Editing a nanobody against a Salipiger marinus pilus biogenesis protein

The starting design is a 125-residue nanobody with no reliably predicted position on its target, a type IV pilus biogenesis protein from Salipiger marinus, or possibly one domain of it. Every structure and effect described here comes from computational prediction, not experiment.

Target sequence: MAQTGTPPQIAATATTQAPLPRSRPLLLGVFGRDQHRAALVLKKNGRTEAVGIGDMVDGAQVVAIDQNRIALARRGAAQWITLPN

Starting nanobody: QVQLVESGGGVVQPGRSLRLSCAASGSISGLFEVGWYRQAPGKQRELVASIYLLVGMTNYADSVKGRFTISRDNSKNTMYLQMNSLKPEDTAVYYCYAQAVRLTPSGSWPPEKYWGQGTQVTVSS

Folding the sequences together gives this model.
Amino acid sequence: MAQTGTPPQIAATATTQAPLPRSRPLLLGVFGRDQHRAALVLKKNGRTEAVGIGDMVDGAQVVAIDQNRIALARRGAAQWITLPN
Amino acid sequence: QVQLVESGGGVVQPGRSLRLSCAASGSISGLFEVGWYRQAPGKQRELVASIYLLVGMTNYADSVKGRFTISRDNSKNTMYLQMNSLKPEDTAVYYCYAQAVRLTPSGSWPPEKYWGQGTQVTVSS
């Protein structure tokens, strides 16, 4: 099958099957709403962990979680990590 | 809580193709990764391919890139592994696996892995 066995109603989701980026930590998803959000993160050691504001990941502290990104703080500087693509 | 059932294994000649299927049932909300591991005799179980469901992105072992393709059918809660250009070193028991997480607003829980029973793939002349 030209589309690797994907049925027509899943064809749109199959077109988003890009390779996983190598950067770590990698944001895999965000859950919850408003001030009760959590993020699913793939860490440098290859393990996946669910984290909330205040948690540590790969040596940085989670200081904010938006619907498509998290902010990680290291030594007073913050870096936004967005969902891939 | 998640049940995974594999099918599609068999004996094939080198250079041929097989398609494995994995049907998921049970408490499937919270799944964030589905995929395939394999274990050859005398070796450790190793990742073959996976889909991270929330981002729709795939991860492949270097040894199978360009030959294997993972896909899924959300309407049937089924995923597939298309294995082309099979080699004798692909001989193994292939396990469907999934990971799920239960998230709370105030904390986190470690992800839990679920495994199928395995299906044998043998590539021999």
């Amino acid at each position: 099958m030209a589309q690797t066995g994907t049925p027509p109603q899943i064809a749109a989701t199959a077109t988003t099957q890009a390779p996983l980026p190598r950067s770590r930590p990698l944001l895999l998803g965000v859950f919850g709403r408003d001030q009760h959000r959590a993020a699913l993160v793939l860490k440098k050691n290859g393990r996946t962990e669910a984290v909330g504001i205040g948690d540590m990941v790969d040596g940085a502290q989670v200081v904010a979680i938006d619907q498509n990104r998290i902010a990680l703080a290291r030594r007073g500087a913050a870096q936004w990590i967005t969902l891939p693509n | 809580q998640v049940q995974l059932v594999e099918s599609g294994g068999g004996v094939v000649q080198p250079g041929r193709s097989l398609r494995l299927s994995c049907a998921a049932s049970g408490s499937i909300s919270g799944l964030f990764e589905v995929g395939w591991y394999r274990q050859a005799p005398g070796k450790q179980r190793e990742l073959v391919a996976s889909i991270y469901l929330l981002v729709g992105m795939t991860n492949y072992a270097d040894s199978v890139k360009g030959r294997f393709t993972i896909s899924r059918d959300n309407s049937k809660n089924t995923m597939y592994l298309q294995m082309n250009s099979l080699k004798p070193e692909d001989t193994a028991v292939y396990y469907c696996y999934a990971q799920a997480v239960r998230l709370t607003p105030s904390g986190s829980w470690p992800p839990e892995k679920y495994w199928g029973q395995g299906t044998q793939v043998t590539v021999s002349s």

Numbering runs sequentially along each chain, without an antibody scheme. All edits are to the binder, in its binding loops CDR1, CDR2 and CDR3. Each mutant is built from and compared with the template, the best design so far.

1. Q: What's the predicted binding outcome of Leu54→Asn? A: A reduction. This CDR2 edit trades a hydrophobic side chain for a short polar amide. Neither design docks convincingly, so no contact explains the drop. The template keeps Leu54.

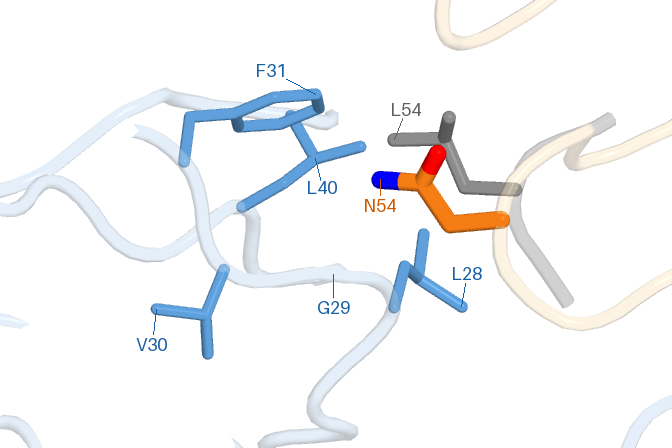
Leu54→Asn near target Leu28, Gly29, Val30, Phe31 and Leu40, with the old side chain gray, the new one orange and target residues blue. Each close-up shows one of several predicted models, with close polar atoms joined by dashes; some don't hold up in repeat predictions, and the text doesn't count them.

2. Q: Will Leu54→Gly let the binder engage the target more strongly? A: No, less strongly, the prediction says. Glycine removes the side chain and loosens the backbone, but with placement still uncertain, the cause is unknown. The edit is dropped.

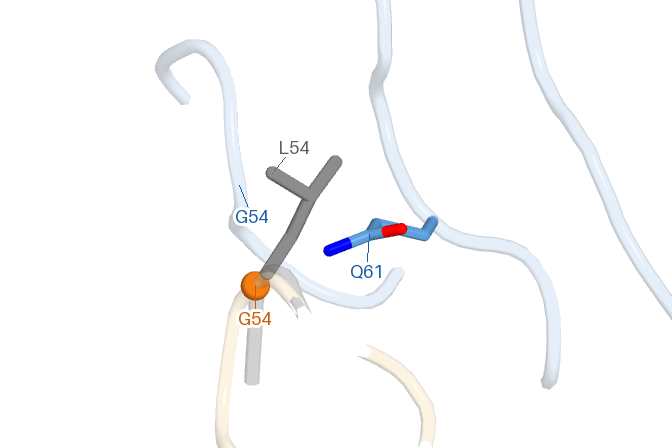
Binder Leu54→Gly near the target's own Gly54 and Gln61, with the old binder laid onto the new pose.

3. Q: Would the Thr58→Leu variant be a stronger or a weaker candidate for binding? A: Neither; it is modelled as equivalent. Exchanging a small hydroxyl-bearing side chain in CDR2 for a larger, oily one leaves the binder without a dependable pose. Thr58 stays.

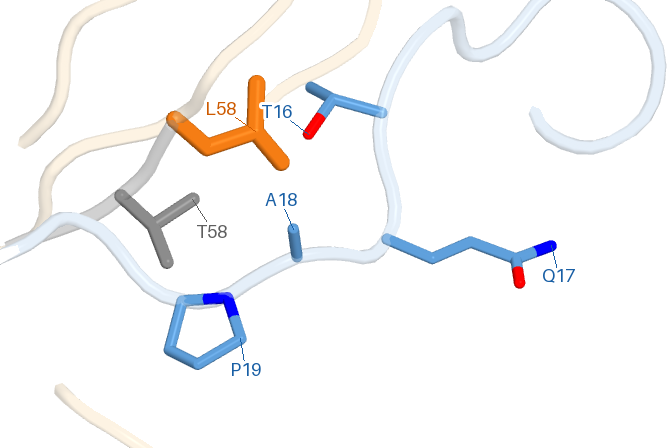
Thr58→Leu beside target Thr16, Gln17, Ala18 and Pro19.

4. Q: Would Pro105→Glu strengthen the binder's grip? A: No, it is predicted to weaken it. CDR3 loses a rigid proline and gains a negative charge, though neither design offers trustworthy contacts to say which matters. Pro105 remains.

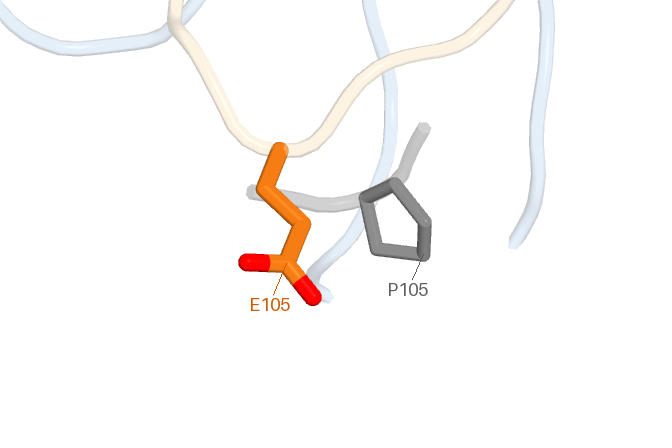
Pro105→Glu, with the old binder laid onto the new pose and no target residue close enough to draw.

5. Q: What does Pro111→Tyr do to binding? A: It weakens predicted binding. A large aromatic side chain at this CDR3 position does not settle the binder on the target, and the loss has no clear structural explanation. The template is unchanged.

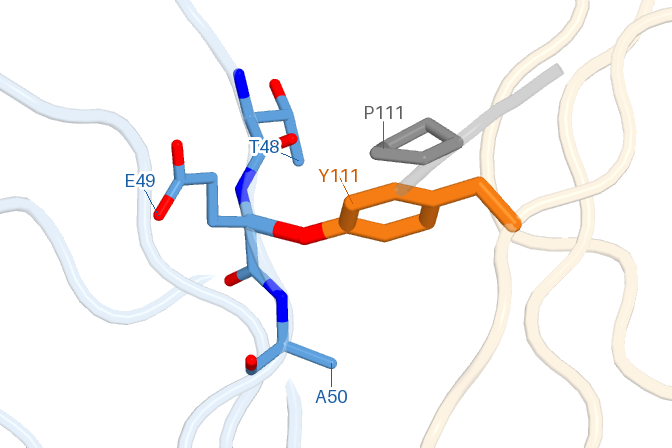
Pro111→Tyr beside target Thr48, Glu49 and Ala50.

6. Q: What's the computed binding outcome of Tyr52→Val? A: A reduction. CDR2 gives up an aromatic ring for a small branched group. Less surface for packing is a possible cause, but both poses are too uncertain to tell. Tyr52 is kept.

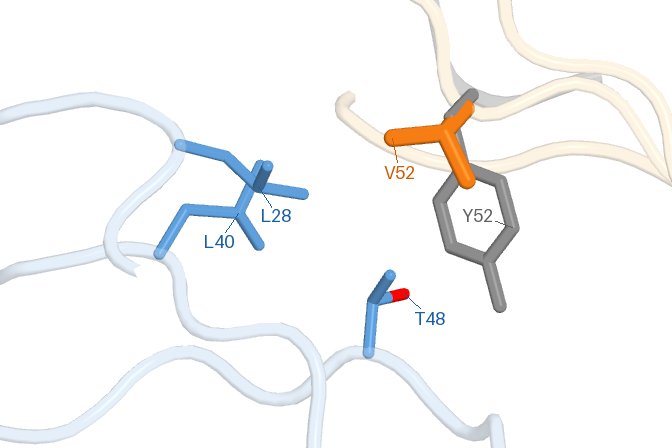
Tyr52→Val near target Leu28, Leu40 and Thr48, with the old binder laid onto the new pose.

7. Q: Will Met57→Tyr let the binder engage the target more strongly? A: Yes, far more strongly, by prediction. With methionine the binder has no settled position; with tyrosine it docks, and this CDR2 ring rests against target Leu20, Pro21, Leu26 and Pro84. Leucines and prolines make a good hydrophobic seat for a flat ring, which probably anchors the loop better than flexible methionine. This mutant becomes the template.

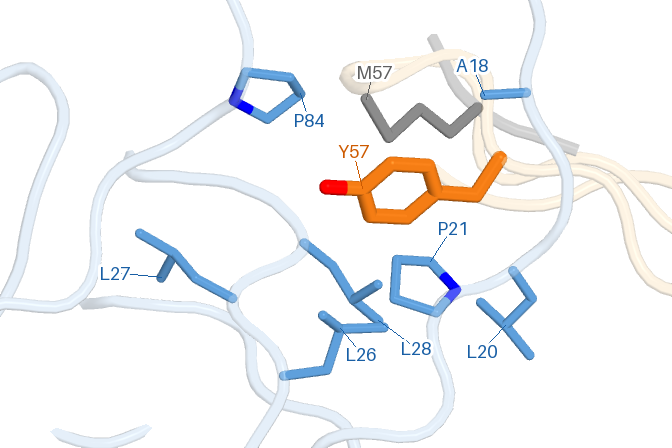
Met57→Tyr among target Leu20, Pro21, Leu26, Leu28 and Pro84.

8. Q: Would the Pro111→Gln variant be a stronger or a weaker candidate? A: Stronger, the model suggests. Proline only leans on target Glu49, whereas glutamine lies against target Thr48 and hydrogen-bonds to both its side chain and its backbone. A flexible amide seems well suited to this polar stretch of strand. Gln111 joins Tyr57 in the template.

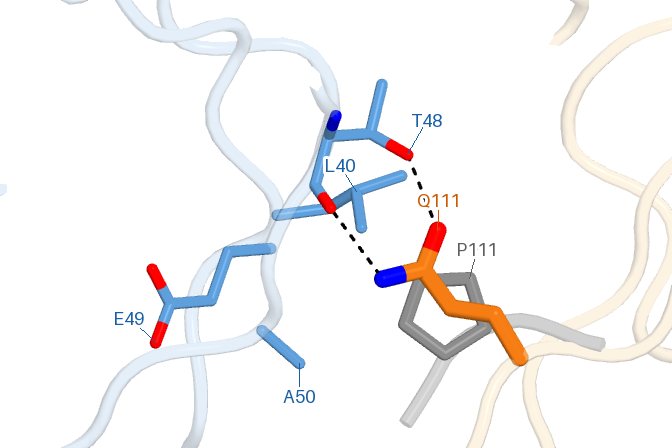
Pro111→Gln beside target Leu40, Thr48, Glu49 and Ala50.

9. Q: Would Tyr52→Trp strengthen the binder's grip? A: No, the predicted grip is much weaker. Tyr52 nestles against target Leu20 and Leu28, but with tryptophan the binder loses its defined pose. The double ring may be too bulky. Since valine also fares worse, albeit in the undocked design, tyrosine looks about the right size, and it stays.

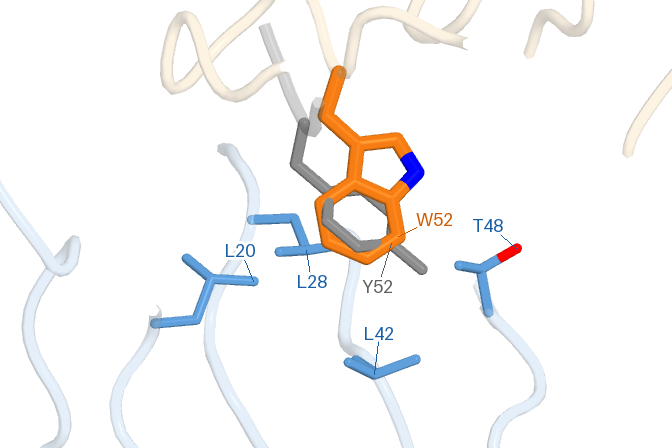
Tyr52→Trp near target Leu20, Leu28, Leu42 and Thr48.

10. Q: What does Tyr57→Phe do to binding? A: It weakens modelled binding. Phenylalanine still meets target Leu20, Pro21, Leu26 and Pro84, and binder Leu54 even picks up target Gly29. Tyrosine's hydroxyl apparently contributes something, but the contacts do not show what. Tyr57 is retained.

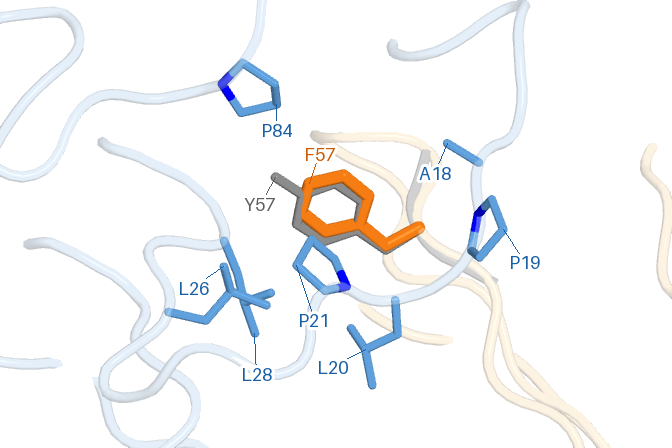
Tyr57→Phe among target Leu20, Pro21, Leu26, Leu28 and Pro84.

11. Q: What's the expected binding outcome of Phe32→Leu? A: A reduction. In CDR1, phenylalanine contacts target Leu40 and Thr48, while leucine contacts Phe31 and Leu40. Binder Leu54 gains target Ala11 and Gly29, and binder Leu103 gains His36. However, binder Ile51 leaves target Gln17, Val55 leaves Pro84, and Gln111 loses its bond to the Thr48 backbone. These losses may outweigh the gains. The edit is set aside.

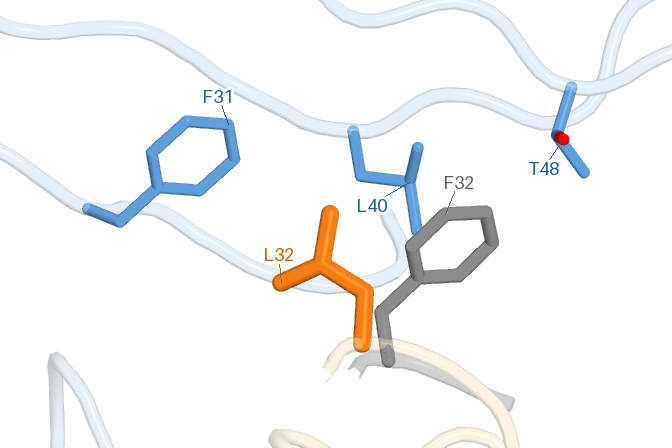
Phe32→Leu beside target Phe31, Leu40 and Thr48.

12. Q: Will Leu54→Ile let the binder engage the target more strongly? A: No, about as strongly, as computed. Leucine touches target Gln9 and Phe31. Isoleucine touches Gly29 and Phe31 and forms a backbone-to-backbone hydrogen bond with Ala14. The similar side chains seem to trade contacts without net benefit, so Leu54 stays.

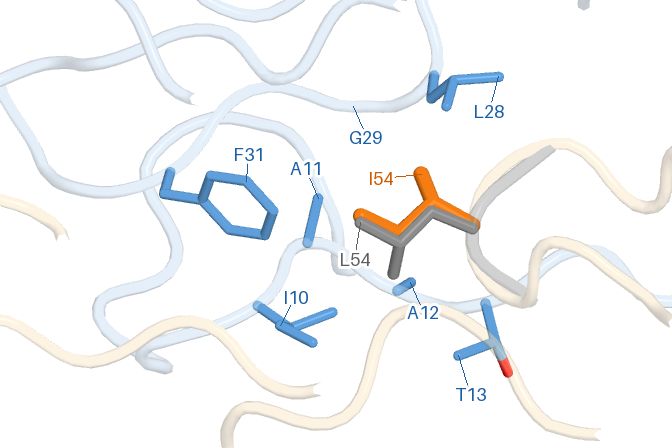
Leu54→Ile near target Ala12, Thr13, Leu28, Gly29 and Phe31.

13. Q: Would the Tyr57→His variant be a stronger or a weaker candidate? A: Much weaker, according to the prediction. Tyrosine's seat on target Leu20, Pro21, Leu26 and Pro84 gives way to uncertain docking. Histidine's smaller, more polar ring probably covers this hydrophobic patch poorly. The template holds on to Tyr57.

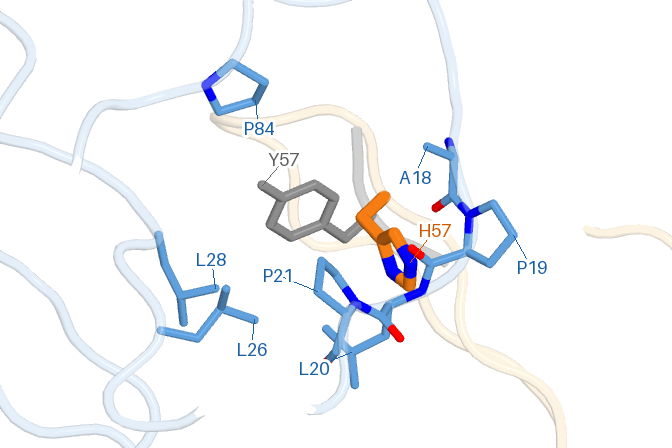
Tyr57→His near target Leu20, Pro21, Leu26 and Pro84, with the variant laid onto the earlier design's pose.

14. Q: Would Leu54→Gln strengthen the binder's grip? A: Yes, it strengthens predicted binding. In place of leucine's contacts with target Gln9 and Phe31, glutamine lies over Gly29 and hydrogen-bonds to the Val30 backbone. Binder Phe32 also gains target Phe31, and binder Asn77 bonds to the target Pro8 backbone. Glutamine plausibly combines reach with polarity, which isoleucine, glycine and the shorter asparagine do not, though the last two are tried only in the undocked design. Gln54 enters the template.

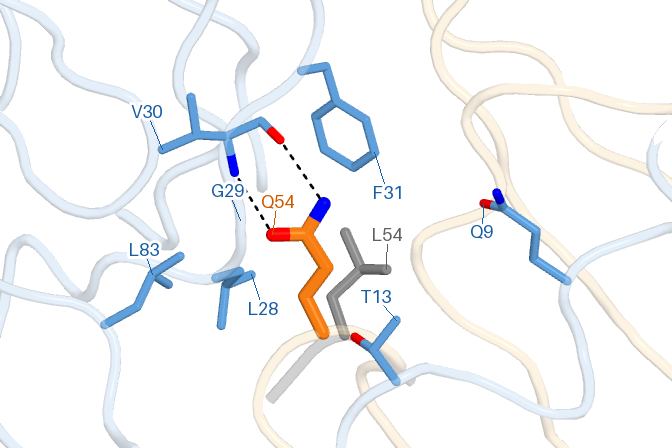
Leu54→Gln near target Gln9, Leu28, Gly29, Val30 and Phe31.

15. Q: What does Ile51→Leu do to binding? A: Nothing notable; predicted binding holds steady. Either isomer at this CDR2 position rests on target Gln17. The pose shifts and binder Asn77 loses its bond to target Pro8, suggesting that this bond matters little. Ile51 remains.

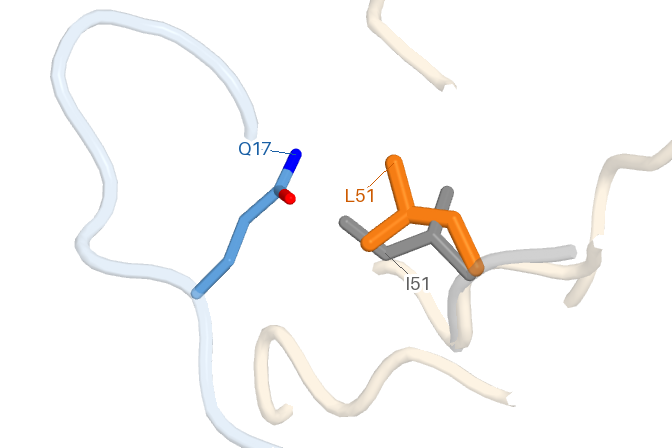
Ile51→Leu beside target Gln17.

16. Q: What's the modelled binding outcome of Val55→Thr? A: No meaningful shift. Threonine has nearly valine's shape and keeps this CDR2 residue's contacts with target Leu28 and Pro84. Shape may count for more here than strict hydrophobicity. Val55 is kept.

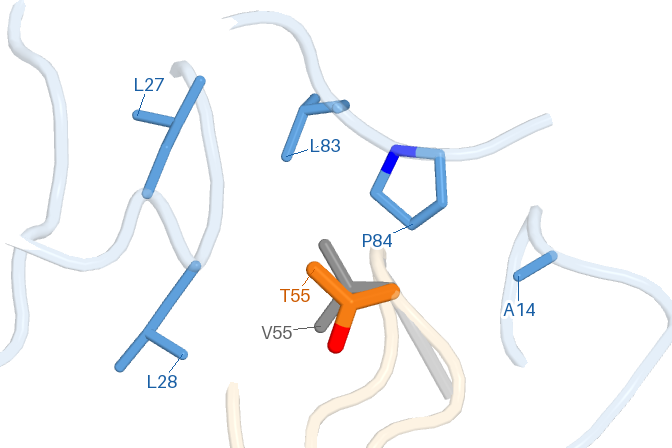
Val55→Thr near target Leu27, Leu28, Leu83 and Pro84.

17. Q: Will Phe32→Ala let the binder engage the target more strongly? A: Yes, more strongly, in the model. Alanine keeps the contact with target Phe31 but gives up Leu40. Binder Tyr52 now reaches that leucine, and Trp109 in CDR3 gains target His36 and Arg37, although the bonds from Asn77 and Gln111 to the target's Pro8 and Thr48 backbones disappear. Clearing nearly the whole side chain may let other residues settle closer, whereas leucine still occupies Leu40. Ala32 is carried into the template.

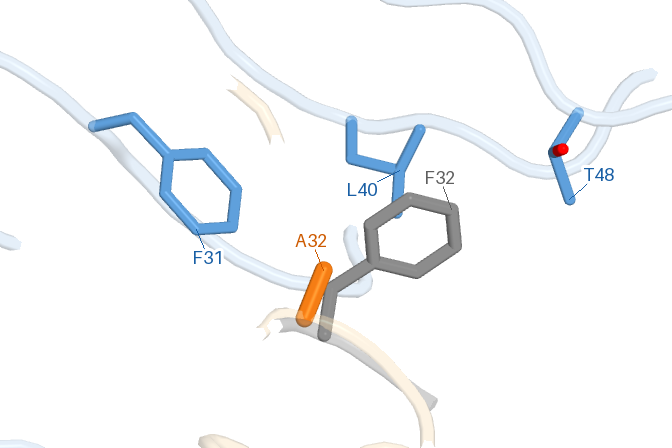
Phe32→Ala beside target Phe31, Leu40 and Thr48.

18. Q: Would the Leu53→Lys variant be a stronger or a weaker candidate? A: Far weaker, by prediction. Leu53 in CDR2 shares a backbone hydrogen bond with target Ala14, while lysine makes no lasting contact and the pose moves. Binder Glu33 gains packing and a hydrogen bond with target Thr48, and Gln54 packs against Val30, but Ile51 loses Gln17 and Tyr52 loses Leu20 and Leu40. The long, charged side chain may unsettle the loop. Leu53 stays.

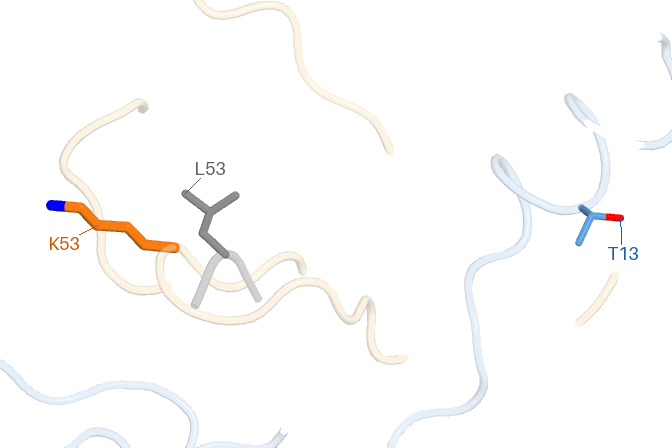
Leu53→Lys near target Thr13.

19. Q: Would Leu53→Phe strengthen the binder's grip? A: No, the computed grip weakens. The backbone bond to target Ala14 again vanishes, with no steady replacement. Binder Tyr52 loses target Leu40, and Gln111 switches its backbone partner from Ala50 to Thr48. Hydrophobicity alone seems insufficient; leucine's shape may help hold the backbone in place. The template is unchanged.

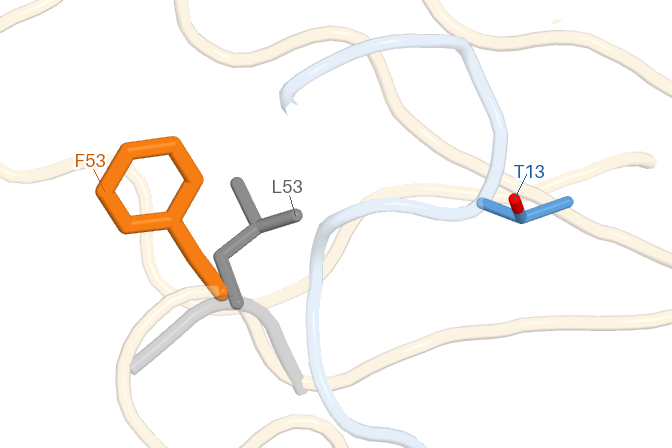
Leu53→Phe near target Thr13.

The best design overall carries Phe32→Ala + Leu54→Gln + Met57→Tyr + Pro111→Gln. It has a confidently modelled interface and is predicted to bind far better than the start.

Final nanobody: QVQLVESGGGVVQPGRSLRLSCAASGSISGLAEVGWYRQAPGKQRELVASIYLQVGYTNYADSVKGRFTISRDNSKNTMYLQMNSLKPEDTAVYYCYAQAVRLTPSGSWPQEKYWGQGTQVTVSS

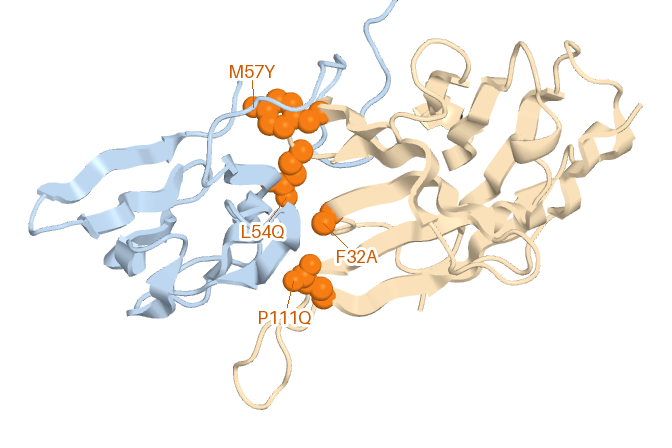
The final complex, with the target pale blue, the binder pale orange and the side chains that differ from the start shown as orange spheres.

What this target wants, according to the predictions, is an interface led by CDR2. They favor tyrosine at binder position 57, against target Leu20, Pro21, Leu26, Leu28 and Pro84, and another at 52, against Leu20, Leu28 and Leu40. Around these rings, backbone hydrogen bonds join binder Leu53 to target Ala14, Gly56 to Ala18, and Thr58 to Ala18 and Leu20. Binder position 51 accepts isoleucine or leucine, and 55 valine or threonine.

Glutamine is favored where the target's strands offer hydrogen-bond partners: at binder 54 for the Val30 backbone, and at 111 for Thr48 and the Ala50 backbone. Position 32 does best with a small alanine beside target Phe31. Binder Val101 and Trp109 also cover Phe31, with Trp109 extending to Gly32, His36, Arg37 and Ala38, though neither is tested by an edit.

The predictions argue most strongly against histidine at binder 57, tryptophan at 52 and lysine at 53, and also against phenylalanine at 53 or 57 and leucine at 32. On weaker evidence from the undocked design, they disfavor valine at 52, asparagine or glycine at 54, glutamate at 105 and tyrosine at 111.